# Editing a minibinder against a bacterial DHHA1 domain-containing protein

The target is a bacterial DHHA1 domain-containing protein.

Target sequence: MPESQEQLLRCSTVHGNLLVLDLRNEETIYAVNRFMVYALFPQTNISIHVLWGLQKQNTVFATGKSITNRSSNTHIGELMLSYGGGGHANAGTCQVDNAQAADVLQALISKINADG

Starting minibinder: SAEREAIRAAIDVLRRAERGEPAPGPLPPKPEGDDPVSRALFLALISAMDPEHFRDDPRVRRAIRTLERELRQ

Predicted starting complex, target first:
């Protein structure tokens, strides 16, 4: 628990409604307590976990709606599909070229905040 | 072995995700390959990010079967 909270605090950045948790440089990843995420970042309604894909071939965005802050109007699966991924209304993934990952993340931040 | 321990841990994570339950403690190491076992291990990691959305997911069940076969060899 203290390790997961420390990792969450160190690796997270808030971008309006979106919590970005960048785990690419982490050797050990701790499971995130969903209620702790809410307590620490109550204004956010979506989180994105950023991971290297297998063998660092690409960058994975694992995207999901908060279980406690249900204000988001984004359909996560449709958003992920527009970048070649998929999922459901509340959660999904996409995998993008490493060279494009920063630009895609900025686009995701903009869309998620525009949707409210 | 460390590999078999990682596989056992990944199965536990996947079973918890199948029930919509969070995984405890550190997650298993990220796999290095792109073979079916590595893909199942990676799904375990992804499922831990949002286990509620993997509840009753057939991909999770298939990943568990893949890893269980590997443990039997």

The structures and outcomes here all come from computation, not from measurements at the bench.

## Candidate 1: K30L and M49L

Binding-wise, the K30L/M49L variant is predicted to be severely impaired. In the starting binder, loop residue Lys30 has no consistent target contact, while Met49, in helix 2, rests against the target's His49. The variant has no reliable bound pose, so either leucine, or both, could be responsible.

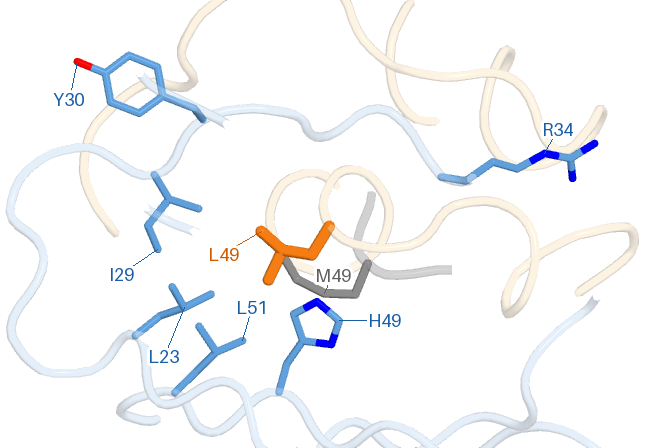
M49L near target Ile29, His49 and Leu51, with the old side chain in gray, the new one in orange and target residues in blue. Only one of the repeated predictions is pictured each time, with dashes for its possible hydrogen bonds; the text goes by what most predictions agree on, which may be fewer bonds.

## Candidate 2: A48R and H53F

The binder bearing A48R and H53F is expected to engage the target far less tightly than the starting design, still the best so far. The binder's Ala48, in helix 2, makes no lasting contact, and its loop residue His53 lies against target Asn90 and Ala91. Arginine adds bulk and charge, while phenylalanine gives up histidine's hydrogen-bonding nitrogens. Either could hurt, but there is no trustworthy complex to inspect.

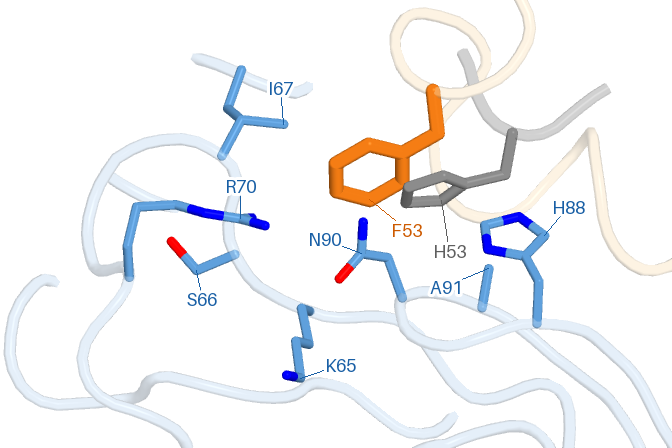
H53F with target Lys65, His88, Asn90 and Ala91.

## Candidate 3: L27I and F42I

Applied to the best design so far, L27I and F42I strongly disfavor binding in the prediction. The binder's Leu27, in a loop, forms a backbone hydrogen bond with target Ile29 and nestles against Ile29, Tyr30 and Ala31. Its Phe42, in helix 2, covers target Leu54 and Val60. Both positions stay hydrophobic, yet the pose becomes uncertain, which suggests that shape matters at one or both.

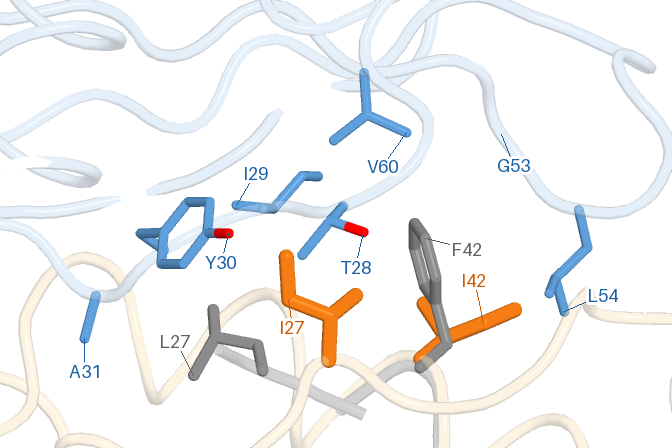
L27I and F42I laid onto the earlier pose, with target Ile29, Tyr30, Ala31, Leu54 and Val60.

## Candidate 4: P26L and P31Y

Modeling suggests that, with P26L and P31Y, the binder loses much of its affinity. Both prolines belong to the binder's long loop, where Pro26 sits against target Tyr30 and Pro31 against target Leu54. Proline restricts the backbone as well as offering a nonpolar surface, so the edits may loosen the loop. Without a dependable pose, that remains a guess.

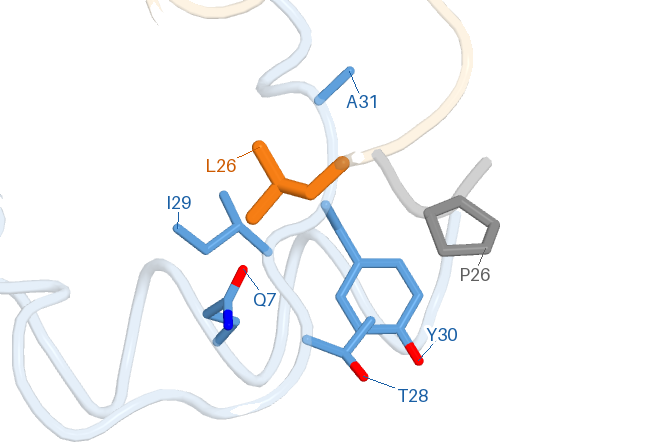
P26L laid onto the earlier pose, with target Ile29, Tyr30 and Ala31.

## Candidate 5: L27M and R39E

L27M with R39E is predicted to make a much looser binder than the best design so far. The binder's Leu27, which lies along target residues 29 to 31, becomes a more flexible methionine. Its Arg39, in helix 2, only grazes target Leu54, and its charge is reversed. No convincing pose emerges. Both pairs involving position 27 have fared badly, though neither isolates it.

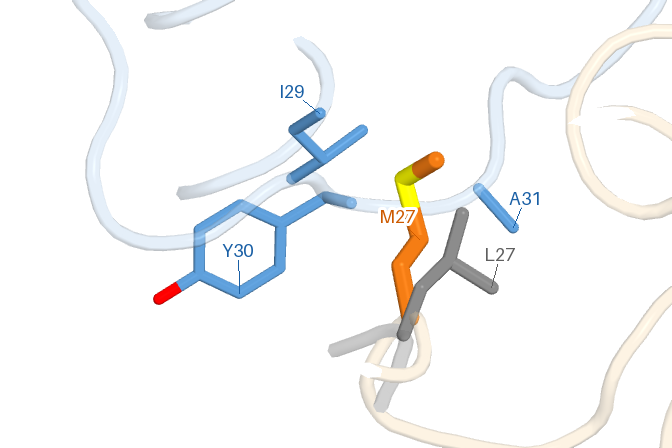
L27M laid onto the earlier pose, with target Ile29, Tyr30 and Ala31.

## Candidate 6: M49L

The M49L variant shows reduced predicted binding. The binder's Leu49 keeps methionine's contact with target His49 and adds one with target Leu51, so the contacts don't explain the loss. The drop is smaller than in candidate 1, suggesting that K30L contributes there.

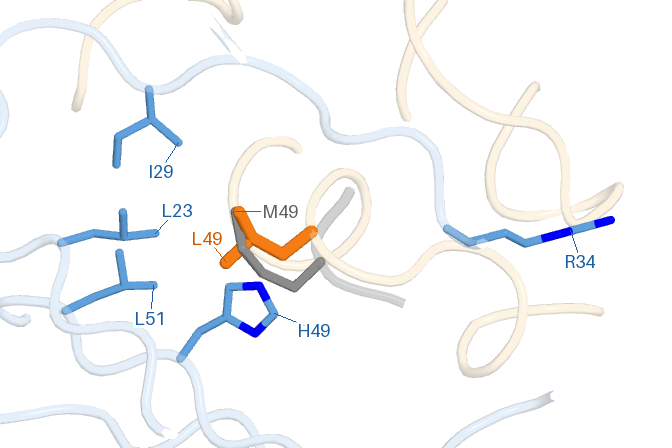
M49L with target Ile29, His49 and Leu51.

## Candidate 7: A23M and D34Q

Binding-wise, the A23M/D34Q variant is computed to be badly impaired. Both binder positions are in the long loop, at the fringe of the interface: Ala23 brushes target Ala31, and Asp34 brushes target Leu54, Gln55 and Gln57. The edits lengthen both side chains and remove a negative charge. The variant cannot be placed with confidence, and such light contacts don't tell us why.

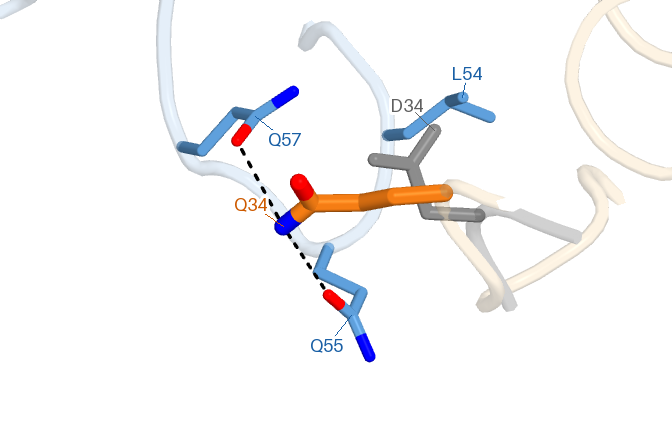
D34Q with target Leu54, Gln55 and Gln57.

## Candidate 8: P24E

The binder bearing P24E is predicted to engage the target more tightly than the best design so far. The binder's Pro24 has no persistent contact, and Glu24 only skims target Ala31. Elsewhere, binder His53 gains contact with target His88, while binder Glu32 loses its backbone hydrogen bond to target Gln55. With so little direct contact, the benefit may come from letting the loop settle differently once the proline is gone. P24E is carried forward.

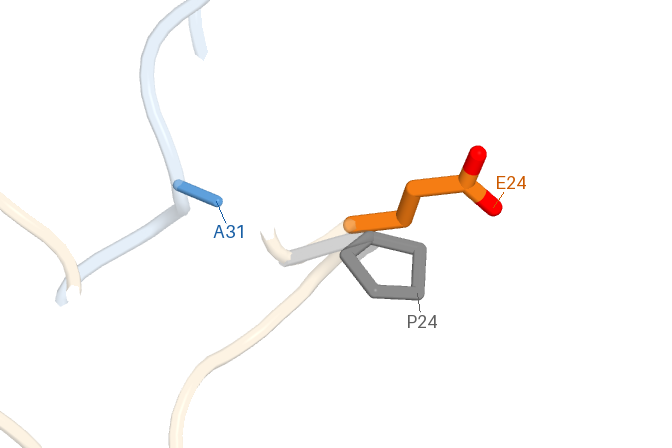
P24E beside target Ala31.

## Candidate 9: K30L and D56G

Applied to the best design so far, K30L and D56G are expected to disfavor binding heavily. In the P24E design, binder Lys30 hydrogen-bonds to the backbone of target Glu26 and leans on target Ile29. Leucine's side chain cannot form that bond, and it makes only glancing contact with target Trp52 and Gly53. Binder loop position 56 has no steady contact before or after. The binder's Arg39 also loses its packing on target Leu54, and its Phe42 loses target Val60.

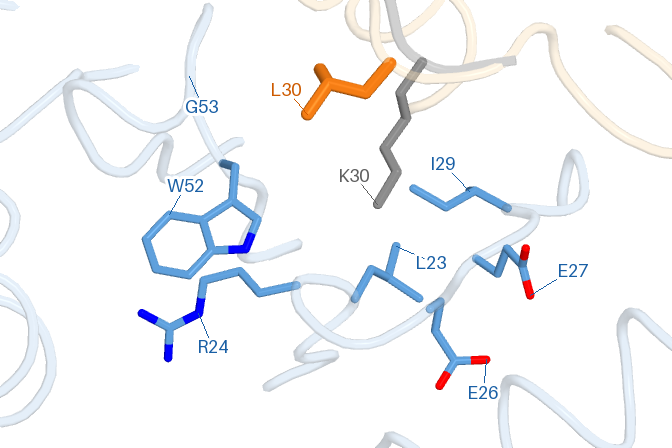
K30L with target Glu26, Ile29, Trp52 and Gly53.

## Candidate 10: D50S and D56G

Modeling suggests that, with D50S and D56G, the binder roughly retains its affinity. Binder loop position 50 trades light contact with target Gly64 for Thr63 and stays near Ala91, while position 56 remains uninvolved.

The binder's Gly25 and Leu27 lose their backbone hydrogen bonds, and its Pro26 leaves target Tyr30. Possibly in compensation, binder Lys30 meets target Glu27, and binder Glu32 and His53 make backbone hydrogen bonds to target Gln55 and His88, respectively. Neither edit is kept.

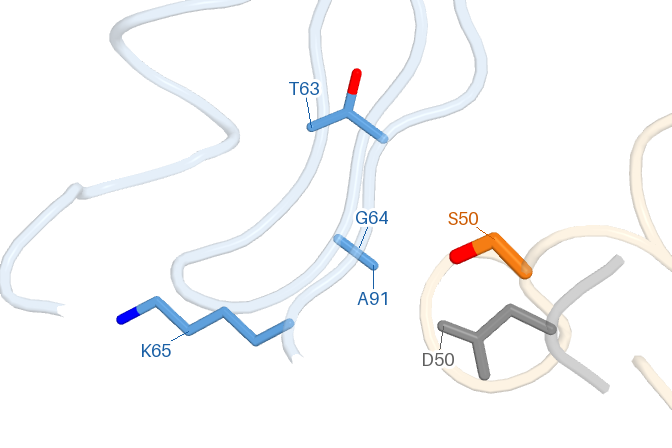
D50S with target Thr63, Gly64 and Ala91.

## Candidate 11: K30L

K30L alone is predicted to make the binder looser than the best design so far. Again the bond to the target's Glu26 backbone and the packing on its Ile29 give way to faint contact with Trp52 and Gly53, and binder Arg39 slips off target Leu54. Binder Glu32 regains its bond to target Gln55 and binder Leu45 reaches target Ile29, but evidently that is not enough. Lysine probably suits this spot because it offers both a nonpolar stem and a hydrogen-bonding tip. The larger loss in candidate 9 suggests that D56G has a cost in that pairing.

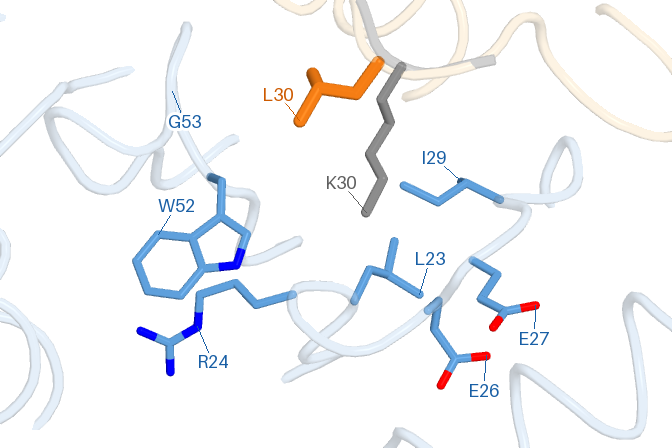
K30L with target Glu26, Ile29, Trp52 and Gly53.

## Candidate 12: G25L and E52T

The G25L/E52T variant shows sharply reduced binding in the model. The binder's Gly25 normally forms a backbone hydrogen bond with target Ala31, and its loop residue Glu52 makes a salt bridge with target Arg34. The variant adopts a different pose, with Leu25 against target His49 and Leu51, and the short, uncharged Thr52 without a regular partner. Two polar anchors go at once, so the loss can't be pinned on either.

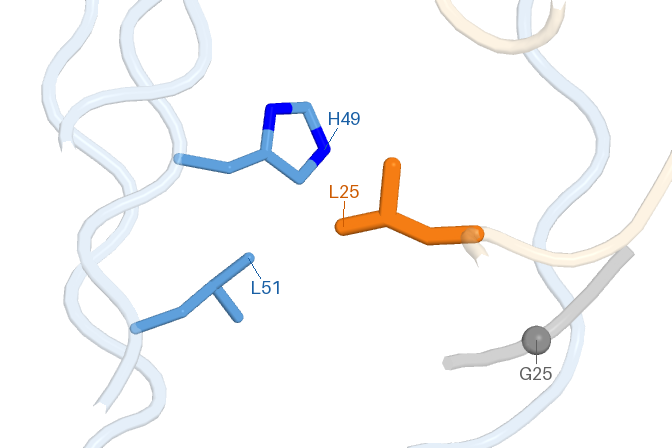
G25L with target His49 and Leu51, the old binder laid onto the new pose.

## Candidate 13: E3R and A48G

Binding-wise, the E3R/A48G variant is predicted to be improved. Binder position 3, in helix 1, has no stable target contact with either residue, and Gly48 just brushes target Ala31 where alanine had no steady contact.

Elsewhere, binder Asp34 hydrogen-bonds to target Gln57, binder Met49 reaches target Ile29, and binder Glu52 lies against target Ile67, though binder His53 loses target His88. Removing a methyl group may let helix 2 seat better, but the charge reversal could matter too. Both edits are carried forward.

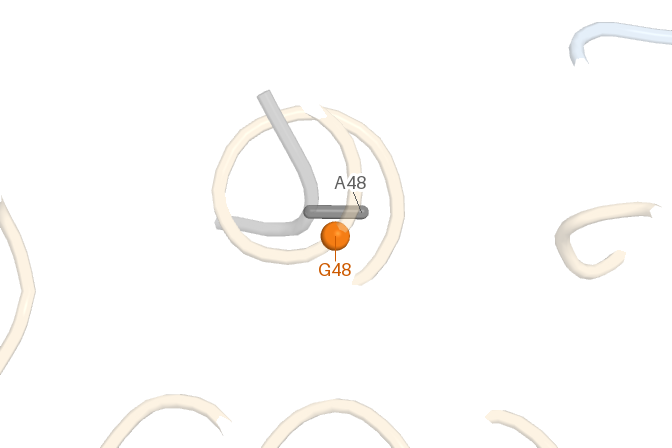
A48G, with no target residue close enough to be drawn.

## Candidate 14: P31R and P51R

The binder bearing P31R and P51R is expected to engage the target much less tightly than the best design so far. The binder's Pro31 sits against target Leu54, which Arg31 hardly reaches. Binder loop position 51 goes from no steady contact to a faint one with target Ala31. Binder Asp34 also loses its packing on target Gln55 and its bond to Gln57. A flexible, charged residue is plausibly a poor partner for the target's Leu54, although losing the second proline may contribute.

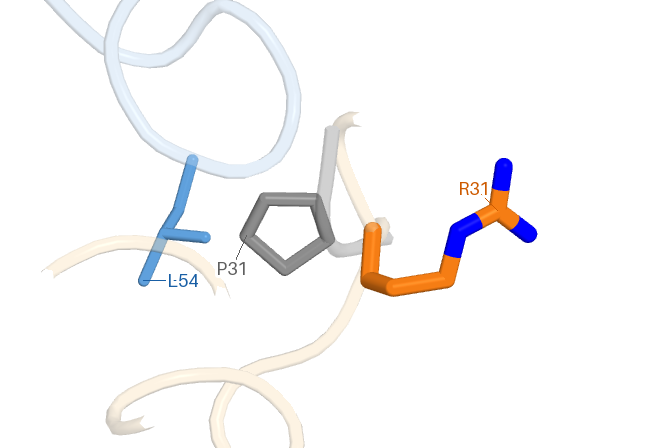
P31R beside target Leu54.

## Candidate 15: A23I and L45I

Applied to the best design so far, A23I and L45I favor binding in the prediction. The binder's Ile23 turns alanine's marginal touch on target Ala31 into real hydrophobic packing. In helix 2, Ile45 makes less contact with target Ile29 than leucine does. Binder Lys30 gains target Glu27 and binder Glu32 recovers its backbone bond to target Gln55, while binder Asp34 loses its bond to target Gln57. Ile23 is the more obvious explanation, but it isn't tested alone. Both edits are carried forward.

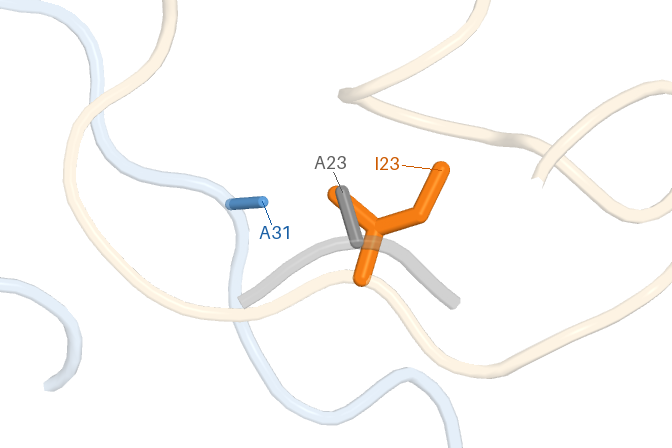
A23I beside target Ala31.

## Candidate 16: G25A and P31S

Modeling suggests that, with G25A and P31S, the binder loses a great deal of affinity, and no reliable pose remains. The binder's Gly25 bonds to the backbone of target Ala31, and even a methyl group could restrict the conformation this needs. Serine at binder position 31 removes the ring that rests on target Leu54. Every candidate altering either position has done badly, though always with a second edit.

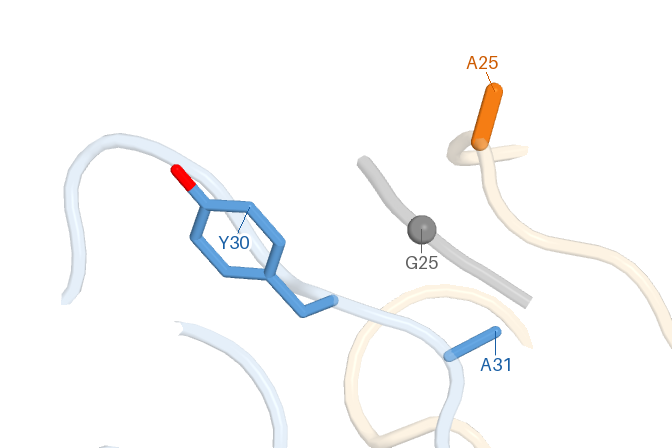
G25A laid onto the earlier pose, with target Tyr30 and Ala31.

## Candidate 17: M49L and H53Q

M49L with H53Q is predicted to leave the binder neither tighter nor looser than the best design so far. The binder's Leu49 keeps methionine's contacts with target Ile29, His49 and Leu51 and adds Leu23. Its Gln53 preserves histidine's hydrogen bond to the target's Lys65 backbone and the packing on Gly64 and Ala91, but loses Asn90.

Binder Asp50 gains a salt bridge with target Arg34, binder Ile45 settles on target Ile29, and binder Lys30 shifts from target Glu27 to Ile29. Since M49L hurts in the starting design, either H53Q or the intervening edits may offset it here. Neither edit is kept.

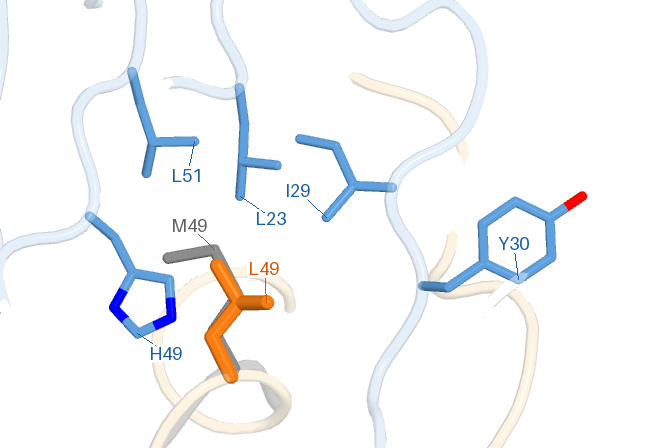
M49L with target Leu23, Ile29, His49 and Leu51.

## Candidate 18: D34E and R39A

The D34E/R39A variant shows greatly reduced predicted binding. The binder's Asp34 lies against target Leu54 and Gln55, and its Arg39 also rests on Leu54. Glutamate keeps the charge but lengthens the side chain, while alanine removes most of arginine's. Both may disturb the fit around target Leu54, but the pose is too uncertain to confirm it.

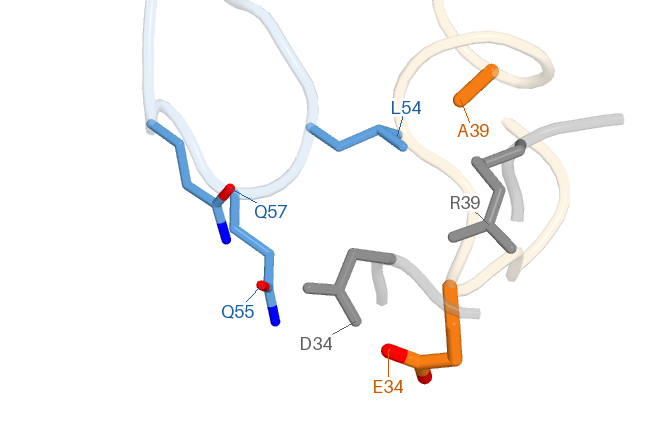
D34E and R39A laid onto the earlier pose, with target Leu54, Gln55 and Gln57.

## The best design and what the target wants

The best design overall is candidate 15, carrying E3R, A23I, P24E, L45I and A48G. It is predicted to bind far better than the start, with a confidently modeled interface.

Final sequence: SARREAIRAAIDVLRRAERGEPIEGPLPPKPEGDDPVSRALFLAIISGMDPEHFRDDPRVRRAIRTLERELRQ

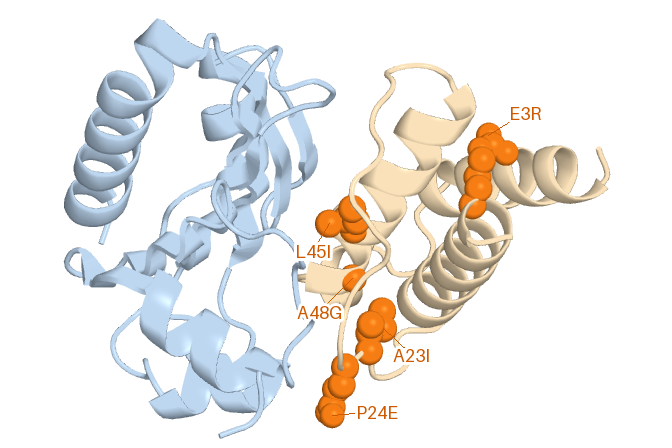
The final complex, with the target pale blue, the binder pale orange and the side chains that differ from the start as orange spheres.

The predictions favor a binder loop that runs along target Ile29 to Ala31, held by backbone hydrogen bonds from Gly25 and Leu27, with nonpolar packing from Ile23, Pro26 and Leu27. Two single edits give the clearest evidence. Glutamate beats proline at binder position 24, and in the final design it hydrogen-bonds to target Asn33. Lysine beats leucine at binder position 30, where it bonds to the target's Glu26 backbone.

Target Leu54 is a second hub, surrounded by binder Pro31, Asp34, Arg39 and Phe42, whose aromatic ring also covers target Leu51 and Val60. Nearby, binder Glu32 makes a backbone bond to target Gln55. The models also favor a hydrophobic residue at binder position 49, preferably methionine, against target Ile29, His49 and Leu51. They pair an acidic residue at 52 with target Arg34, and a hydrogen-bond donor at 53, histidine or perhaps glutamine, with the target's Lys65 backbone.

The predictions argue against replacing binder Gly25, Pro26, Leu27 or Pro31, reshaping the side chains around target Leu54, or putting bulk at binder position 48. These warnings rest on paired edits, so they are less certain for any one position.